The target was ribosomal protein L29 from Candidatus Blackburnbacteria, a component of the large 50S subunit. The site was a mostly helical surface mixing lysines and an arginine with hydrophobic side chains, beside a short loop.

Target sequence: MQELQKLSKEEKIKDLLQKREDTIAKIKELYKNFRGVSHENSSAEIKQVRIKVLEGFVDSLNKELISLGYTFKGRR

The starting binder was an antibody Fv: VH: QVQLVQSGAEVQKPGASVKVSCKASGYIVLVGFLNWVRQATGQGLEWMGWMVLLSGYTGYAQKFQGRVTLTRNTSISTAYMELTSLRSEDTAVYYCATEDFPIDTDDISFAYWGQGTLVTVSS VL: DIQLTQSPSSLSASVGDSVTITCRASQGNNNDAAWYQQRPGKVPEVLIYANDKLYSGVPSRFSGSGSGTDFTLTISSLQPEDVATYYCQKHKSLTVTFGQGTRLEIK

The two are predicted to dock like this:
């Protein structure tokens, strides 16, 4: 967090976009490796928490990017 | 690089409470499991609970349910562990520890450890 | 919460020996034990994660294996700096458990 405050606005946006891409890739990896039902699958419980946390992190990054003036290219 | 820096040693009386802080560096710590582990002198490691700092999600060891409370201040990347109704057997070094998240998503493991905080409970 | 029992509780061996430390879980779940080294006066350090994966910078004389309820850490060609207490760790139901520790001394 402190290191971002010392960067130019453009460098902050690039850093946040990289974190966003890395996080989305990790979420996809978690979904891809999510196994089906098992009796006592402790790894599935951990993965579920991780996915929810990482989706929230992407949401936070989106909000910060918007606050810096970044415009997402999307359906609108 | 992940770094975990804890608050200083505490001396408390039985029946009191203690609150230990753990300041984390690096954004990955916000989304990983940050754990609290204690160790009495000459004894083993004892897990107390985890928190994900960004979300506030927690898990607690059954032994400490009701006596330990984990909190955080995400704006300063700091976790807190509060242990209440202290007894002499709560004398220990208390560690915060977290994972190297990109390596192992299927487990909770402790790649980075704080320096430890000695809590002494004596009358 | 699962319980983890390590064997032996302590051992003494010579430089160059190969030693094996065992960790038994009260219930089977994932084959995913982690192993930690704690040298005297130091904080714990991870050696092995995900059952058999060597953490970065850890010497290859350390290895892990196991399945079901039985997991092992093997130290081949023991070195003087391996004097430490070793802990296994597992998780279940979003909670974590450590074994009681195995103290290793060098003759």

Residues are numbered sequentially along each chain. All structures and binding effects here are model predictions, and experiments might show something different.

## Mutant 1

Heavy-chain F to L at position 101 was combined with light-chain N to S at 30 and S to G at 93. F101 had packed against target K26, R50 and L54, N30 had hydrogen-bonded to target S43, and S93 had grazed the target.

This mutant was predicted to bind more weakly than the start. S30 reached target E40, but L101 made little contact and both hydrogen bonds to target S43 disappeared, which may explain the decline.

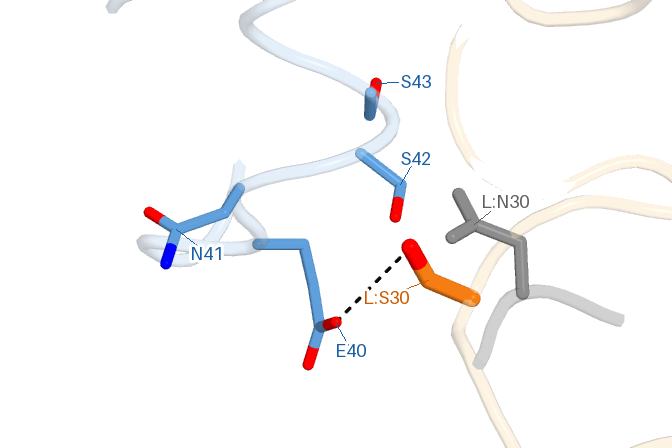
Light-chain N to S at 30 near target E40 and S43, with the old side chain gray, the new one orange and target residues blue. The close-ups each come from a single predicted structure, whose polar contacts are dashed; a bond that most other predictions lack is treated as absent in the text.

## Mutant 2

The mutations were heavy-chain F to I at 33 and T to Y at 105, plus light-chain N to E at 30. F33 had covered target I46, V49 and R50, T105 had touched K26, L30 and R50, and N30 had bonded to S43.

Predicted binding was severely impaired. No reliable pose emerged, leaving the cause unresolved.

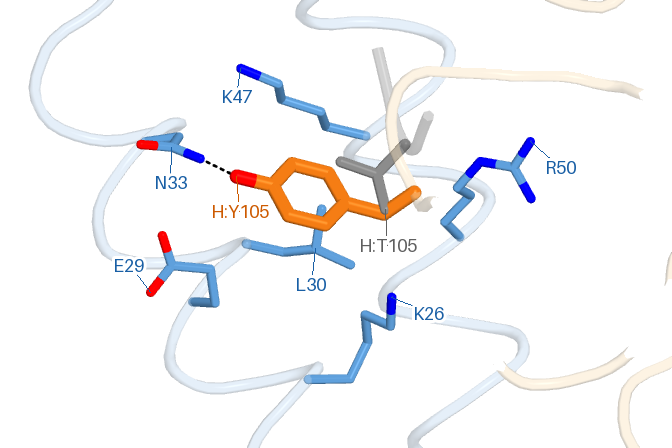
Heavy-chain T to Y at 105, with target K26, L30 and R50.

## Mutant 3

Heavy-chain T to L at 105, beside target K26 and L30, came with light-chain N to F at 29, A to L at 33 and S to G at 93. N29 had hydrogen-bonded to target S42, while the other two made little or no contact.

The combination was predicted to improve binding, and all four mutations were carried forward. L105 added packing against target E29 and kept its backbone bond to R50. F29 lost the bond to target S42, but the G93 backbone made one, and light-chain L33 stayed clear. Leucine's larger nonpolar surface plausibly suited the helix, although no mutation was isolated.

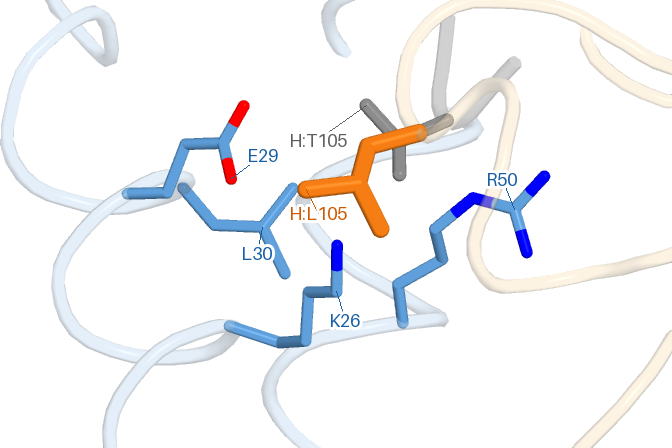
Heavy-chain T to L at 105, with target K26, E29, L30 and R50.

## Mutant 4

Next came heavy-chain Y to F at 27 and S to R at 55, with light-chain G to R at 93. Y27 had rested on target K19 and F57, S55 had brushed V53, and G93 had bonded to S42.

By the score, this was far inferior to the best design so far. R55 packed on target V53 and R93 formed a salt bridge with E45, while the K19 contact and S42 bond were lost. That exchange does not readily explain so large a drop.

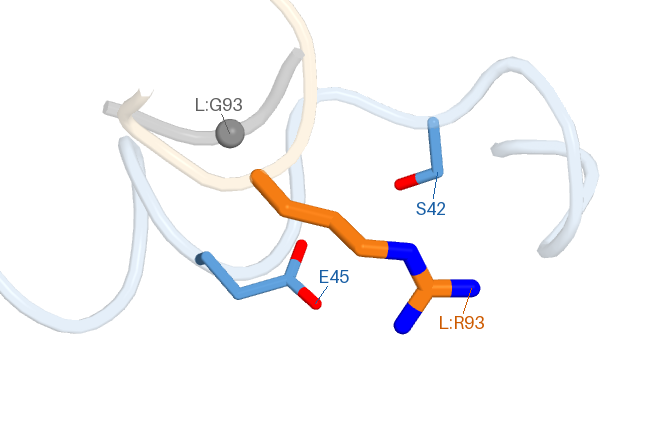
Light-chain G to R at 93, with target S42 and E45.

## Mutant 5

Four heavy-chain positions changed: F to W at 33, Y to R at 57, P to N at 102 and D to G at 106. The old residues had touched, respectively, target I46, V49 and R50; K52 and V53; K26; and S43 and K47.

These mutations were predicted to be strongly deleterious, and the complex could not be modelled with confidence. Removing the D106 salt bridge to target K47 while adding positive charge near K52 may have suited this basic surface poorly.

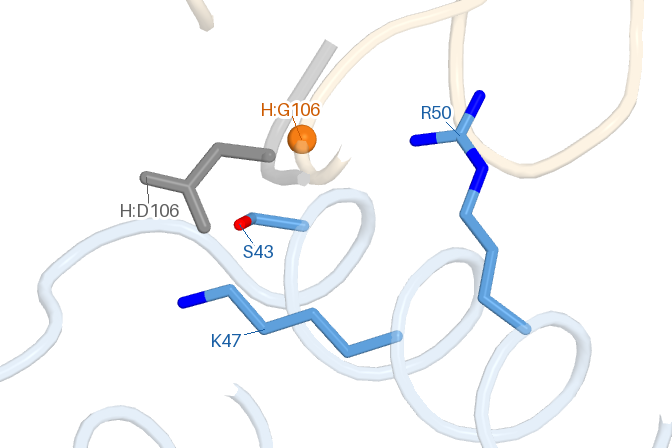
Heavy-chain D to G at 106, with target S43, K47 and R50.

## Mutant 6

Heavy-chain Y to A at 27, F to Y at 101 and L to W at 105 accompanied light-chain L to M at 94. In that order, the old residues had packed against target K19 and F57; R50 and L54; K26, E29 and L30; and E45, I46 and V49.

The mutant was predicted to bind much more weakly. A27 lost contact, Y101 packed only on target K26, W105 on L30 and R50, and M94 only on I46. Thinner packing and two lost backbone bonds to target R50 probably contributed.

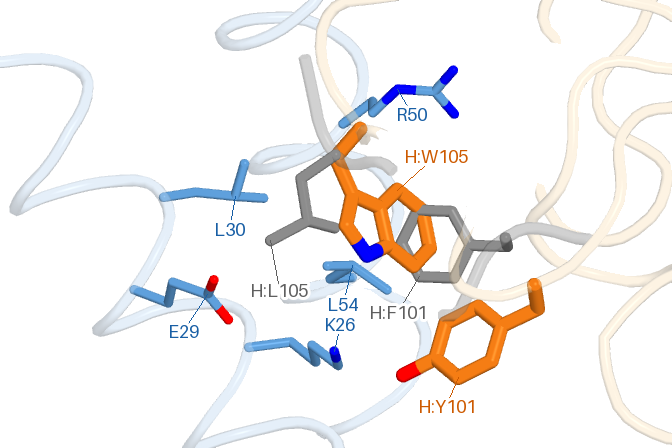
Heavy-chain L to W at 105 and F to Y at 101, with target K26, L30, R50 and L54.

## Mutant 7

The heavy chain received L to F at 54, F to L at 101 and P to D at 102. L54 had touched target F57, F101 had packed on target R50 and L54, and P102 had made a backbone bond to K26.

Together they were predicted to strengthen binding, giving a new best design so far. F54 spread across target G56, F57 and S60, and D102 formed a salt bridge with K26. A flat ring over the glycine and an acid beside the lysine may have outweighed the sparse contact of L101 and lost backbone bonds to target R50 and S43.

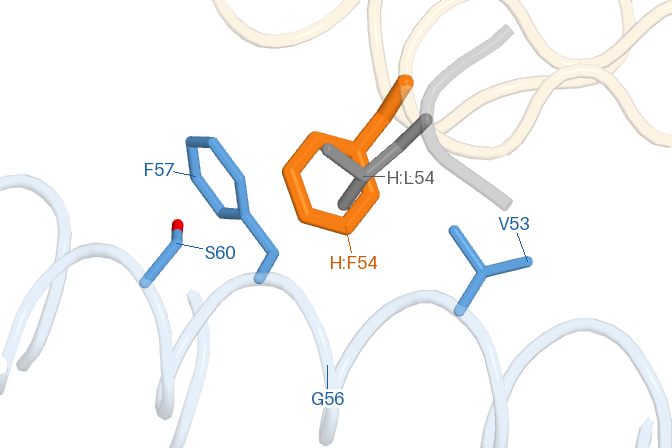
Heavy-chain L to F at 54, with target G56, F57 and S60.

## Mutant 8

Heavy-chain Y to S at 27, I to T at 28 and L to R at 101 joined light-chain L to I at 94. Y27 had contacted target K19 and F57, I28 had packed on K26, L101 had grazed K26 and R50, and L94 had covered E45 and I46.

The changes were predicted to impair binding. I94 added target V49 and R101 made a backbone bond to K26, but S27 and T28 lost contact. R101 also sat near target R50, suggesting charge repulsion.

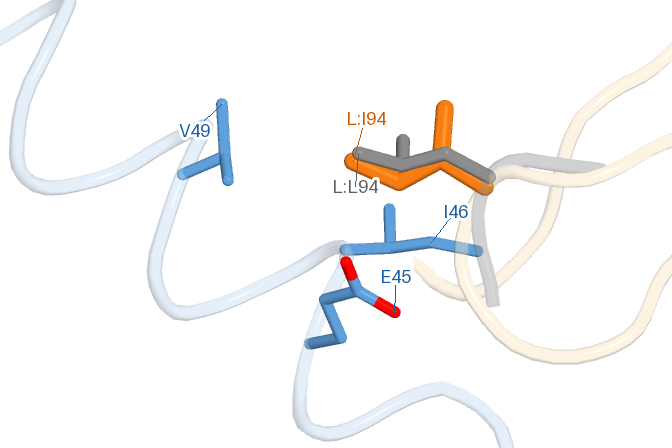
Light-chain L to I at 94, with target E45, I46 and V49.

## Mutant 9

Three heavy-chain mutations followed: Y to L at 27, F to M at 54 and D to P at 106. The old residues had engaged, respectively, target K19 and F57, the G56–S60 patch, and K47.

A large weakening of binding was predicted. L27 preserved both contacts and M54 traded target S60 for V53, whereas P106 only skimmed I46. The missing K47 salt bridge was a plausible cause, though not an isolated one.

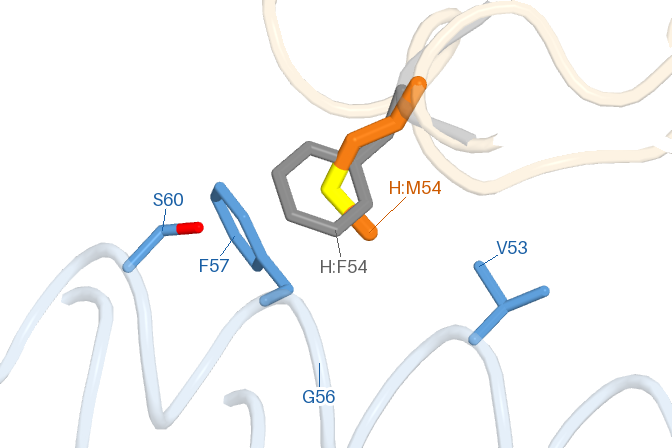
Heavy-chain F to M at 54, with target V53, G56, F57 and S60.

## Mutant 10

Heavy-chain L to E at 101, at the edge of target K26 and R50, was paired with light-chain F to L at 29 and H to F at 91. F29 had packed on target S42, and H91 on I46.

This design was inferior by the score. E101 took over the target K26 salt bridge from heavy-chain D102, so the extra acid apparently added little. F91 retained target I46, but L29 lost S42.

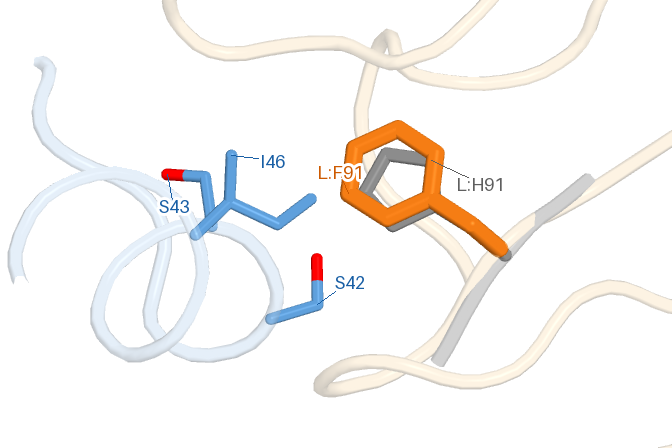
Light-chain H to F at 91, with target S42, S43 and I46.

## Mutant 11

The heavy chain took F to S at 54, Y to L at 57 and D to P at 104, and the light chain N to S at 30. F54 had covered target G56, F57 and S60, and Y57 had bonded to K52 and packed on K52 and V53. The other two were peripheral.

Weaker binding was predicted. S54 kept only target F57, L57 kept only packing on K52, and the K47 salt bridge vanished. Losing both rings probably left this helix less well covered.

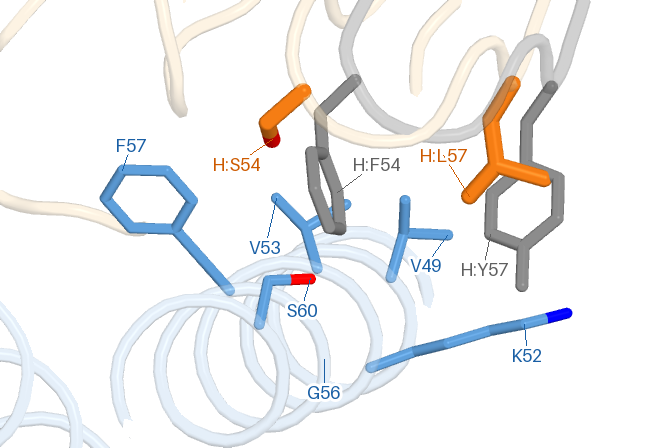
Heavy-chain F to S at 54 and Y to L at 57, with target K52, V53 and F57.

## Mutant 12

Heavy-chain I to L at 28 and G to L at 32 came with light-chain N to G at 30 and N to A at 51. Only I28, against target K26, had made substantial contact.

The set was predicted to be neutral and was not retained. L28 moved onto target K19 and F57 as heavy-chain Y27 left F57 for D22, perhaps an even exchange. The other three made no lasting contact.

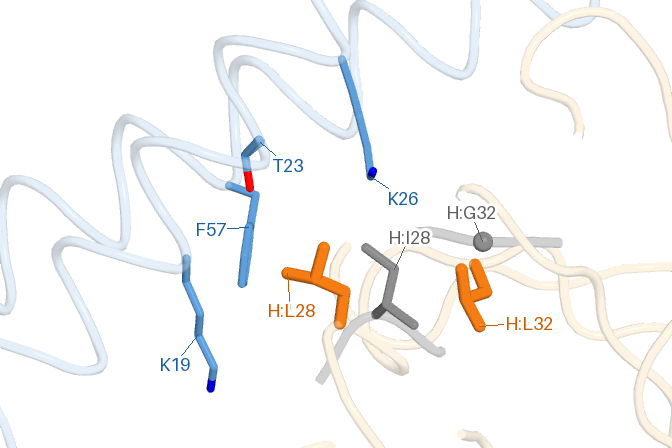
Heavy-chain I to L at 28 and G to L at 32, with target K19, K26 and F57.

## Mutant 13

Here the mutations were heavy-chain V to A at 31, F to Y at 54 and D to Y at 104, plus light-chain K to N at 92. V31 had nestled against target V53, L54 and F57, and F54 against G56, F57 and S60. The others had scarcely made contact.

They were predicted to weaken binding sharply. Y54 kept its packing and added a bond to the target G56 backbone, but A31 reached only F57 and the K47 salt bridge broke. Those losses likely outweighed the new bond.

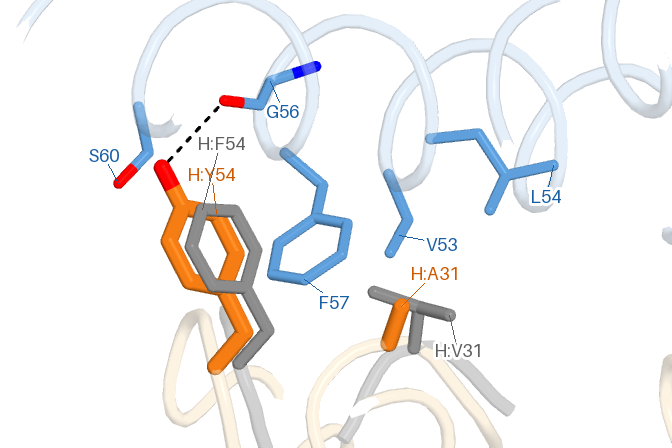
Heavy-chain F to Y at 54 and V to A at 31, with target V53, L54, G56 and F57.

## Mutant 14

Heavy-chain E to W at 99 and D to Q at 102 replaced the salt-bridge partners of target R50 and K26. Light-chain H to F at 91 altered a contact with target I46.

The result was far inferior by the score, with no dependable pose. Removing two acids facing basic residues was a likely reason, though tryptophan's bulk could also have mattered.

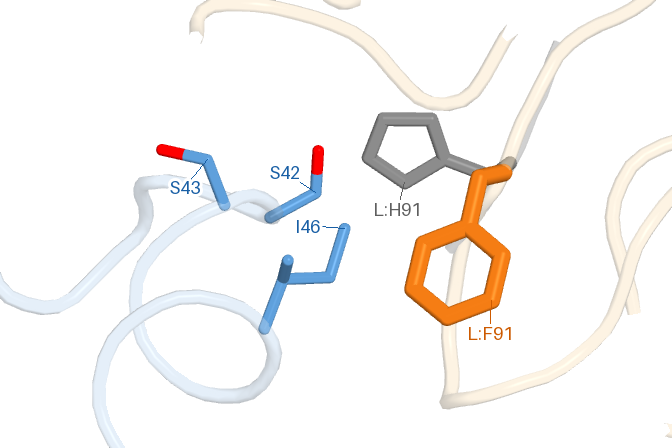
Light-chain H to F at 91, laid onto the earlier design's pose, with target S42, S43 and I46.

## Mutant 15

The heavy chain received Y to K at 57, E to D at 99 and D to P at 102. Y57 had engaged target K52 and V53, while the acids had paired with R50 and K26.

This was predicted to be highly deleterious. D99 preserved its salt bridge, but P102 lost contact and K57 packed only on target V49. The lost K26 pairing and a lysine replacing the partner of target K52 may both have hurt.

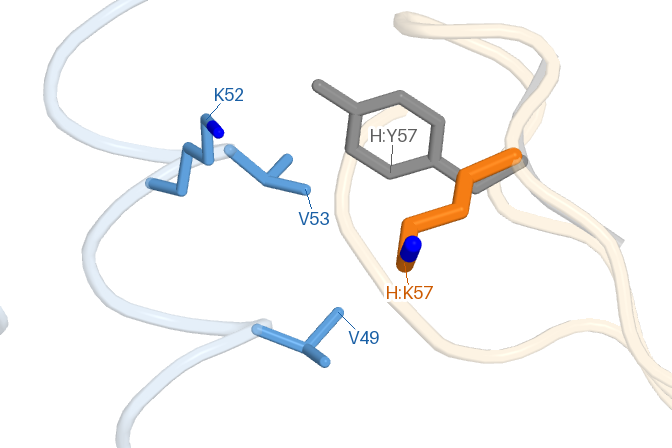
Heavy-chain Y to K at 57, with target V49, K52 and V53.

## What the target wanted

The overall best was mutant 7, which included the mutations of mutant 3. It was far superior to the start by the score, with a confidently predicted interface.

Its sequence: VH: QVQLVQSGAEVQKPGASVKVSCKASGYIVLVGFLNWVRQATGQGLEWMGWMVLFSGYTGYAQKFQGRVTLTRNTSISTAYMELTSLRSEDTAVYYCATEDLDIDLDDISFAYWGQGTLVTVSS VL: DIQLTQSPSSLSASVGDSVTITCRASQGFNNDLAWYQQRPGKVPEVLIYANDKLYSGVPSRFSGSGSGTDFTLTISSLQPEDVATYYCQKHKGLTVTFGQGTRLEIK

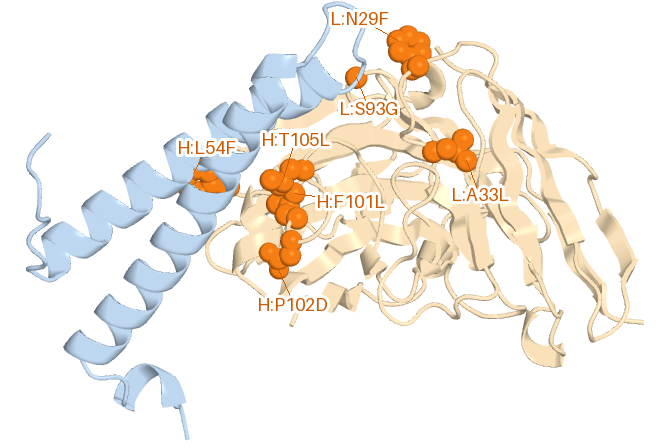
The final complex, target pale blue and binder pale orange, with side chains changed from the start as orange spheres.

The predictions favored acids at heavy-chain 99, 102 and 106, facing target R50, K26 and K47. They also favored nonpolar coverage of the helices. Heavy-chain V31, F33, F54 and Y57 covered the target from I46 to S60, Y27 lay against K19 and F57, and L105 against K26, E29 and L30. Light-chain F29, H91 and L94 packed around target S42, E45 and I46.

Because mutations always came in groups, these preferences remained inferences. The predictions argued against removing those acids, shrinking heavy-chain 27, 31 or 54, placing large aromatics at heavy-chain 105, and bringing positive charge near target R50 or K52.